The target is a SAP domain-containing protein from Bacillus.

Target sequence: MAENNQSLQTIEQKALRIFEINRQQAAAEEEKALLKNSIKSAMKENKITEHLLPLDGNSDLKISLNERKTKKVDKEELATDLGISTEAAGKKDVLIKKVEEGRLTHDQFLGYLYEETSEQVQVRKVNA

Starting nanobody, numbered sequentially: EVQLVESGGGLVQAGGSLRLSCVASGISQGIFEMAWYRQPPGNERDWVATISGGDTDYADSVKGRFTVSRDNAKNTLYLQMNSLEPEDTATYYCWDGFEDIWGQGTLVTVSS

In silico complex, binder last:
């Protein structure tokens, strides 16, 4: 009885700690995103794409603003034209089925591609 | 349901080359966005290269040394890595950008 109760309490304590760790990780990711957005704005305003911050004699913190270009699918327009939800239009197997059914051609699909440019801040420890 | 399996990592000397593969199981289409990322020791995951709609793009640190490509018949994404440097040491991940799915990663170690 007492050993079973203590073992269950140990399980519960570890589960509660995991839950709190997950909350702390989510909060840290939110703070990091806000900091990166602030850094991005400052780097763009000053026309800086790279900055090195010395940490010690053997390493630097490299701060960089990288541009990434990619082609994305306009899922909302595709979903509307196919008569399906936007969530369904984001699934490859759903789209392939529409092609197999003759409701979507390859050339029609290409018409939903658009170029997205994004700028991303990277903060990386590098050797000096 | 897409699953990604990376392979081709290993130990290589500086100046060497490696080719990484990412096999997509299930259904993969050759125009959908896919990318390579890497996580160097003690750092967060960094973008390396993207292929989408037949176009490619690269992080500045790897331009001219790395080439991303894919074989649609095999549902396989490749990363050819040339002129490797110790700073390229990382776990390399394949990413499906359309469904936001990651592989488990393959370790590349570049020794001086």
């Amino acid at each position: 009885m007492a050993e079973n109760n203590q073992s269950l309490q140990t399980i519960e304590q570890k589960a509660l700690r995991i839950f709190e760790i997950n909350r702390q990780q989510a909060a840290a990711e939110e703070e990091k995103a806000l900091l990166k957005n602030s850094i991005k704005s400052a780097m763009k305003e000053n026309k800086i794409t790279e900055h090195l911050l010395p940490l010690d004699g053997n390493s630097d913190l490299k701060i960089s603003l990288n541009e990434r270009k990619t082609k994305k699918v306009d899922k909302e327009e595709l979903a509307t034209d196919l008569g399906i939800s936007t969530e369904a239009a984001g699934k490859k197997d759903v789209l392939i089925k529409k092609v197999e059914e003759g409701r979507l051609t390859h050339d029609q699909f290409l018409g939903y591609l658009y170029e997205e440019t994004s700028e991303q801040v990277q903060v990386r420890k590098v050797n000096a | 349901e897409v699953q990604l399996v990376e392979s081709g990592g290993g130990l290589v000397q500086a100046g060497g080359s490696l080719r990484l593969s990412c096999v997509a199981s299930g259904i993969s289409q050759g125009i959908f966005e896919m990318a390579w990322y890497r996580q160097p020791p003690g750092n967060e995951r960094d973008w390396v290269a993207t292929i989408s709609g037949g176009d490619t793009d690269y992080a500045d640190s790897v331009k001219g040394r790395f080439t991303v490509s894919r074989d649609n018949a095999k549902n396989t994404l490749y990363l050819q890595m040339n002129s490797l440097e110790p700073e390229d040491t990382a776990t390399y991940y394949c990413w499906d950008g359309f469904e936001d799915i990651w592989g488990q990663g393959t370790l590349v170690t570049v020794s001086s």

All structures and binding outcomes here were predicted by computer, and none was measured.

## Mutant 1: A35G and S52V

Replacing A35 in CDR1 and S52 in CDR2 had a roughly neutral predicted effect, so the starting design remained the running best. A35 had only grazed target R68, and glycine made no lasting contact. Valine still packed against target K71 but, lacking serine's hydroxyl, lost the hydrogen bonds to target T70 and the K71 backbone. Binder E33 also lost its salt bridge to target R68, apparently at little net cost.

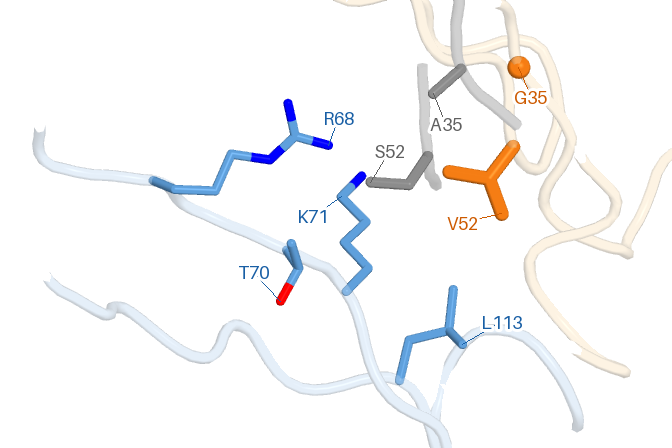
S52V and A35G near target R68, T70, K71 and L113, with old side chains gray, new ones orange and target residues blue. Dashes in these pictures mark polar contacts in a single prediction; the discussion ignores those that don't recur across predictions.

## Mutant 2: E33L and G53N

E33L in CDR1 with G53N in CDR2 was expected to hurt badly. The model could not place this binder reliably. E33 had formed salt bridges with target R68 and K72 and a hydrogen bond with T70, none of which leucine can make. That seemed the likelier loss, since G53 had only brushed target K71 and L113.

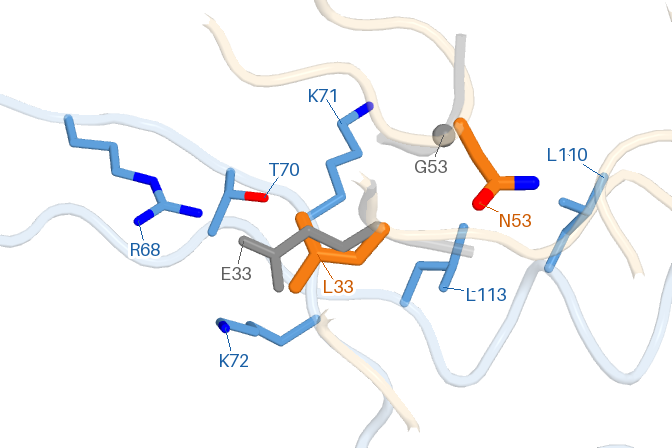
E33L and G53N laid onto the earlier pose, near target R68, T70, K71 and K72.

## Mutant 3: F98W and E99W

Two tryptophans in CDR3 gave a mutant far inferior by the score. No trustworthy binding pose emerged. F98 had nestled among target V73, K75, G90, K91, K92 and L95, while E99 had hydrogen-bonded to the K92 backbone. The larger rings may have overcrowded this site.

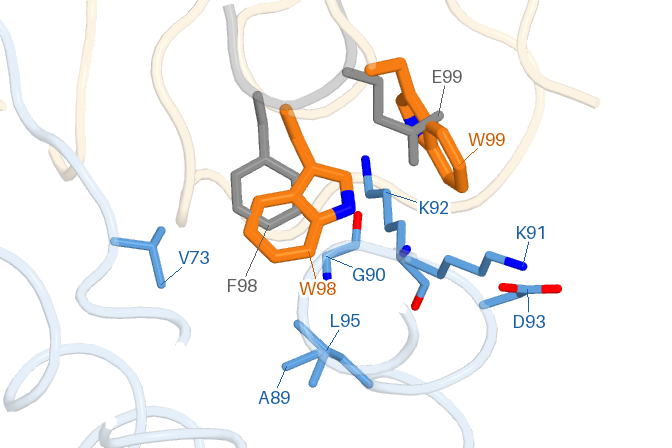
F98W and E99W near target V73, G90, K91, K92 and L95.

## Mutant 4: G53F and D57S

The predicted effect of these two CDR2 replacements was positive, and the mutant became the running best. Where glycine had made little contact, F53 packed against target K71, V73, F109 and L113. Serine kept aspartate's hydrogen bond to the target K69 backbone and added packing on that residue. Covering a largely hydrophobic patch with a ring plausibly drove the gain, though serine may have contributed.

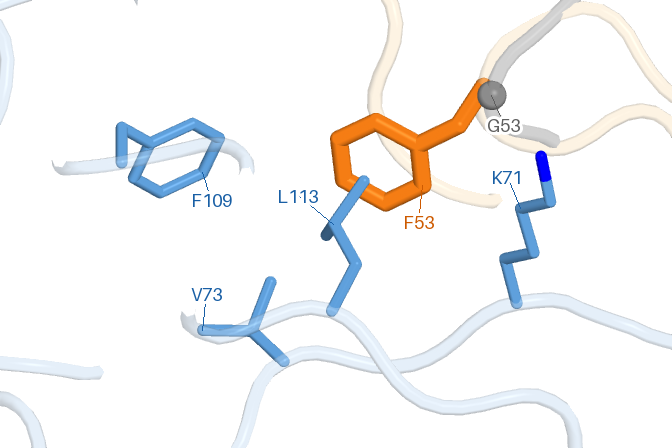
G53F beside target K71, V73, F109 and L113.

## Mutant 5: S28F and D55T

S28F in CDR1 and D55T in CDR2 were expected to help, and both were carried forward. Phenylalanine, like serine, only skimmed target K92. Threonine gave up D55's salt bridge and packing with target K71, keeping just faint contact with K69 and K71. The backbone of binder W47 gained a hydrogen bond to target Q122, but the contacts offered no clear explanation for the improvement.

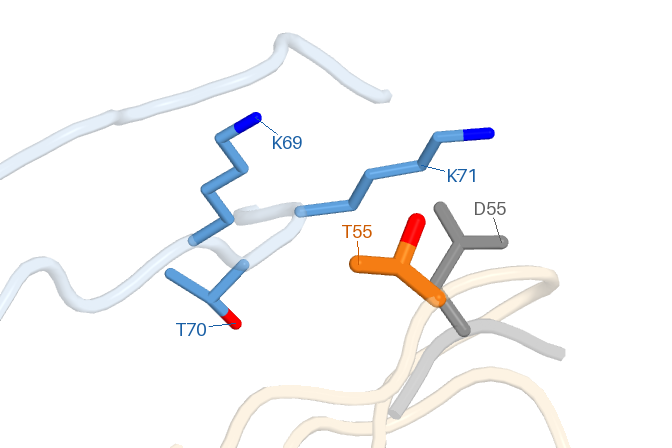
D55T beside target K69, T70 and K71.

## Mutant 6: E33Y and Y58N

Pairing E33Y with Y58N in CDR2 had a strongly negative predicted effect. The binder adopted a different pose, with Y33 packing on target K71, V73, F109 and L113 and hydrogen-bonding to the K71 backbone. These contacts apparently could not substitute for glutamate's salt bridges to target R68 and K72. Position 58 lost only a glancing contact with target E67.

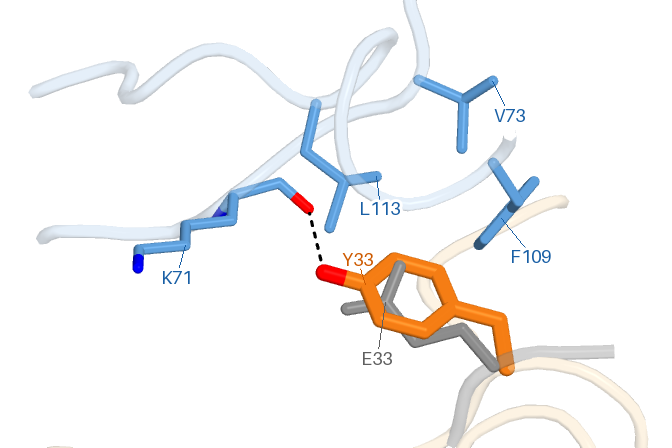
E33Y near target K71, V73, F109 and L113, with the old binder laid onto the new pose.

## Mutant 7: S57T and D96N

With S57T in CDR2 and D96N in CDR3, the mutant scored far below the running best. Its placement on the target was uncertain. Asparagine removed the charge behind D96's salt bridge to target K92, and threonine added a methyl group where serine had fitted against target K69. Either small change could have been responsible.

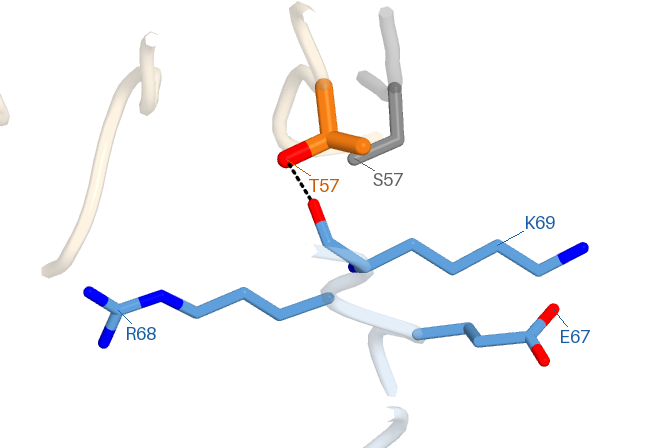
S57T near target E67, R68 and K69.

## Mutant 8: F28Q and T50Q

Glutamines at positions 28 and 50 were expected to hurt considerably. Q28 gained a hydrogen bond to target K92, while Q50, in CDR2, kept threonine's bond to target R68 and packed on T70. Binder E33, however, lost its hydrogen bond and packing with target T70. The longer side chain at 50 may have displaced it, though losing the ring at 28 could also have mattered.

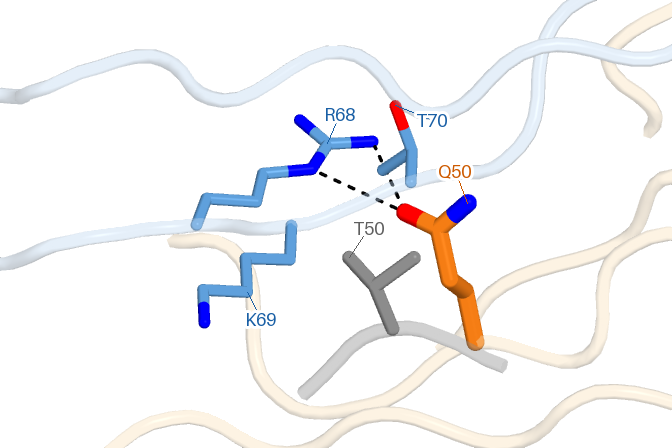
T50Q beside target R68, K69 and T70.

## Mutant 9: S57E and E99Q

The predicted effect of S57E with E99Q was sharply negative. Both new residues still packed on their target lysines, K69 and K92 respectively, but both lost the hydrogen bond to that lysine's backbone. Binder E33 also let go of target T70 and its salt bridge to R68. Placing an acid beside K69 had produced no salt bridge to compensate.

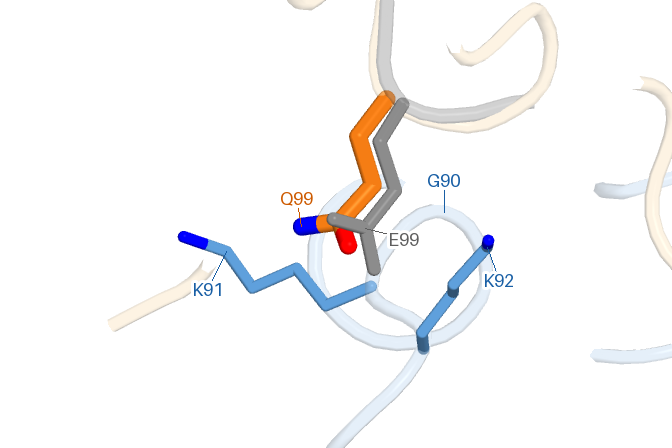
E99Q near target G90, K91 and K92.

## Mutant 10: E33D and F98L

Combining E33D with F98L left the design much inferior by the score. The model found no dependable pose. Aspartate kept the charge but may have been too short to span target R68, T70 and K72. Leucine offered less surface than F98 to the site around target V73, K92 and L95.

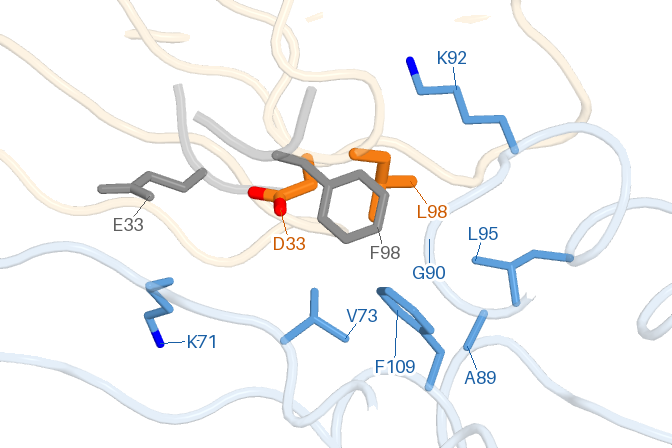
F98L and E33D with target K71, V73, G90, K92, L95 and F109.

## Mutant 11: F28E and T50Y

F28E together with T50Y was expected to do substantial harm. No convincing complex was predicted. F28 had made only marginal contact with target K92, whereas T50 had hydrogen-bonded to target R68. Tyrosine, like glutamine earlier, may have been too large there, but both replacements came with the loss of F28.

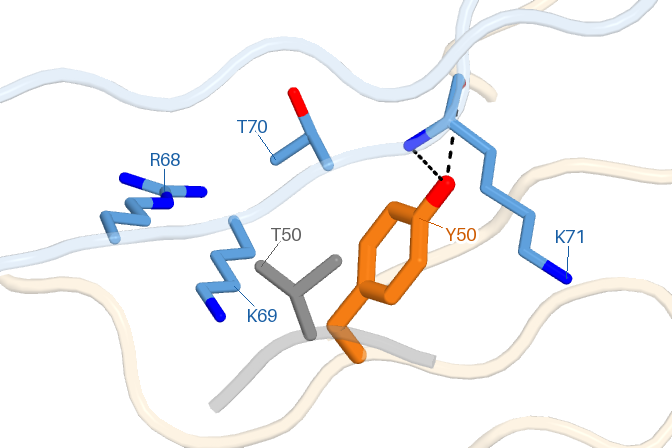
T50Y near target R68, K69, T70 and K71.

## Mutant 12: E33D and S57Y

For E33D paired with S57Y, the predicted effect was large and negative. The binding pose was again unresolved. The shorter acid may have weakened the links to target R68 and K72, while tyrosine put a bulky ring where serine had bonded to the target K69 backbone.

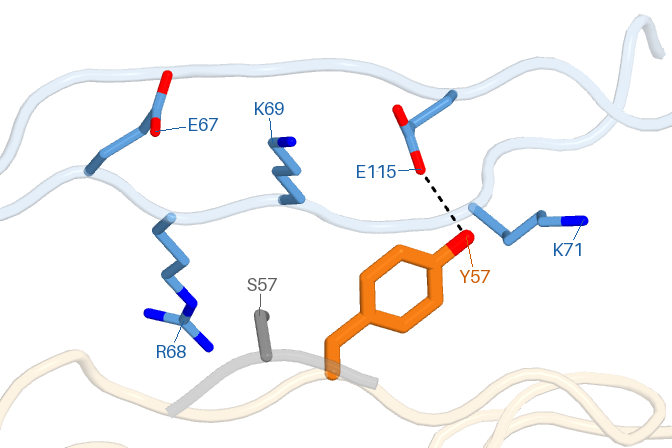
S57Y near target E67, R68, K69, K71 and E115.

## Mutant 13: F32Y and G54D

F32Y in CDR1 with G54D in CDR2 proved superior by the score and became the running best. Y32 stopped packing on target F109 but stayed against K92, adding a hydrogen bond to it. D54 formed a salt bridge with target K71, where glycine had made no stable contact. Binder F28 also settled onto target L95, V99 and L104. Both the polar pairings with lysines and this hydrophobic packing could have contributed.

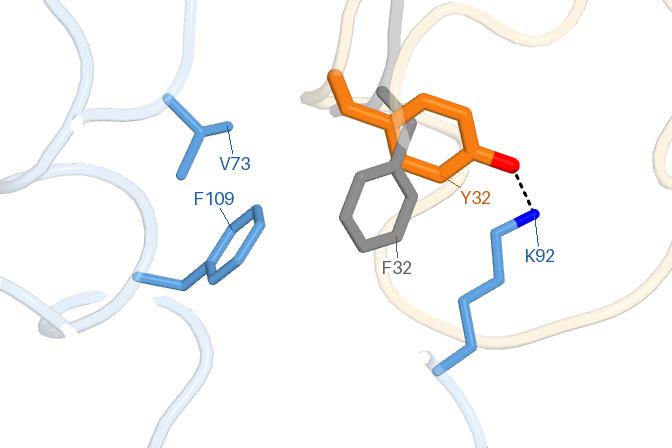
F32Y beside target V73, K92 and F109.

## Mutant 14: S57Y and E99Q

S57Y and E99Q were expected to hurt severely. Tyrosine packed on target K69 and T70 and hydrogen-bonded to E115, but lost serine's bond to the K69 backbone. Q99 no longer held target K92. The pose shifted, and binder I27 and F28 lost packing on target I96, L95 and L104, suggesting that the disturbance had spread to CDR1.

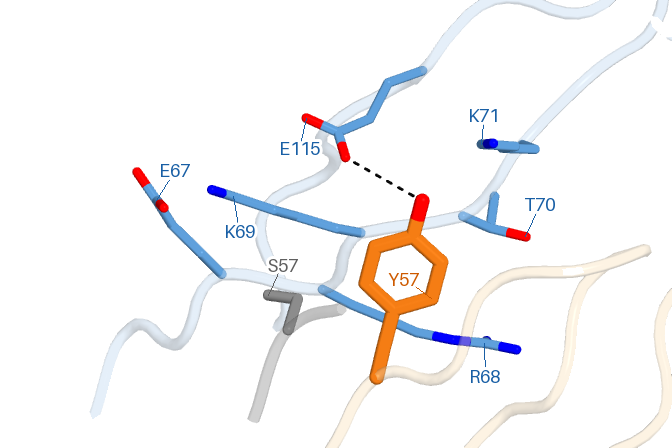
S57Y among target E67, R68, K69, T70, K71 and E115.

## Mutant 15: G26E and S57R

G26E in CDR1 plus S57R had a markedly negative predicted effect. E26 reached target K92 through a backbone hydrogen bond, without forming a salt bridge. Arginine lost serine's packing on target R68 and K69 and its bond to the K69 backbone, retaining only a light touch. A long, positive side chain probably suited this basic stretch poorly.

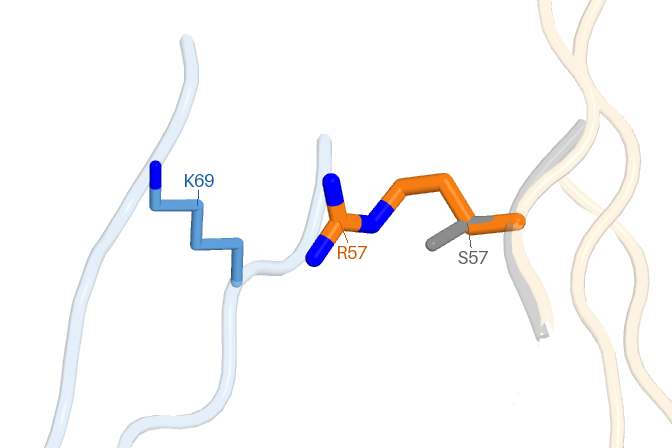
S57R near target K69, with the old binder laid onto the new pose.

## Mutant 16: I31L and S57H

The mutant carrying I31L in CDR1 and S57H was far inferior by the score. Leucine kept isoleucine's packing on target H106, F109 and L110 but lost L113. Histidine preserved the bond to the target K69 backbone but no longer packed on R68, and binder E33 lost its hydrogen bond to target T70. Keeping the backbone bond was not enough, perhaps because shape mattered too.

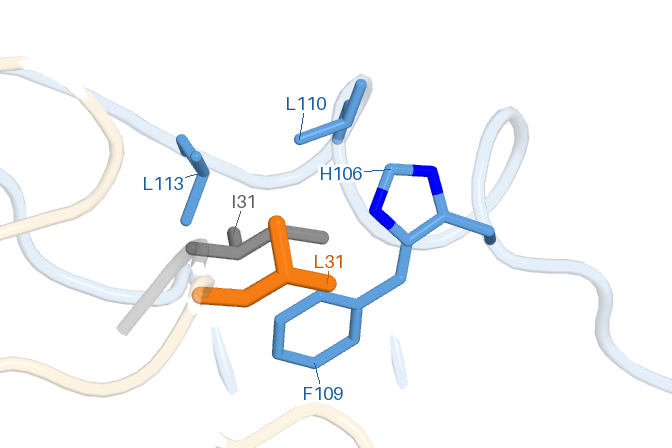
I31L beside target H106, F109, L110 and L113.

## What the predictions favor

The best design overall was mutant 13, which carried S28F, F32Y, G53F, G54D, D55T and D57S. It was far superior to the start by the score, with a confidently modelled interface.

Final sequence: EVQLVESGGGLVQAGGSLRLSCVASGIFQGIYEMAWYRQPPGNERDWVATISFDTTSYADSVKGRFTVSRDNAKNTLYLQMNSLEPEDTATYYCWDGFEDIWGQGTLVTVSS

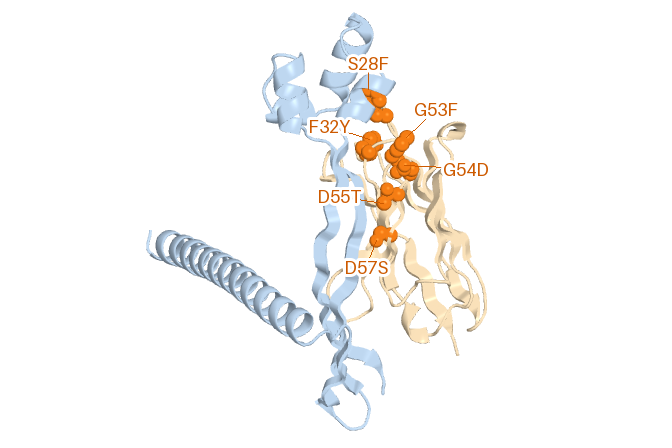
The final complex, with the target pale blue, the binder pale orange and side chains that differ from the start as orange spheres.

The predictions favor hydrophobic side chains against the target's helices. Binder I27, F28, I31 and F53 together covered target L95, I96, V99, F109, L110 and L113, while F98 sat among target V73, K75, K92, L95 and F109.

Around that patch, they favor acids and hydroxyls facing the target's basic residues. Binder E33 paired with target R68 and K72, D54 with K71, and Y32, D96 and E99 with K92. Small polar residues suited the target's strand, with binder T50 at R68 and S57 at K69. In the unedited framework, E44 paired with target K32 and K36, and W47 packed on target N66, E67 and R68.

The predictions argue against replacing E33, even with aspartate, enlarging T50 or S57, resizing F98, or removing the charge of D96 or E99. Every replacement was tested alongside another, so these remain inferences, best supported by the repeated losses at positions 33 and 57.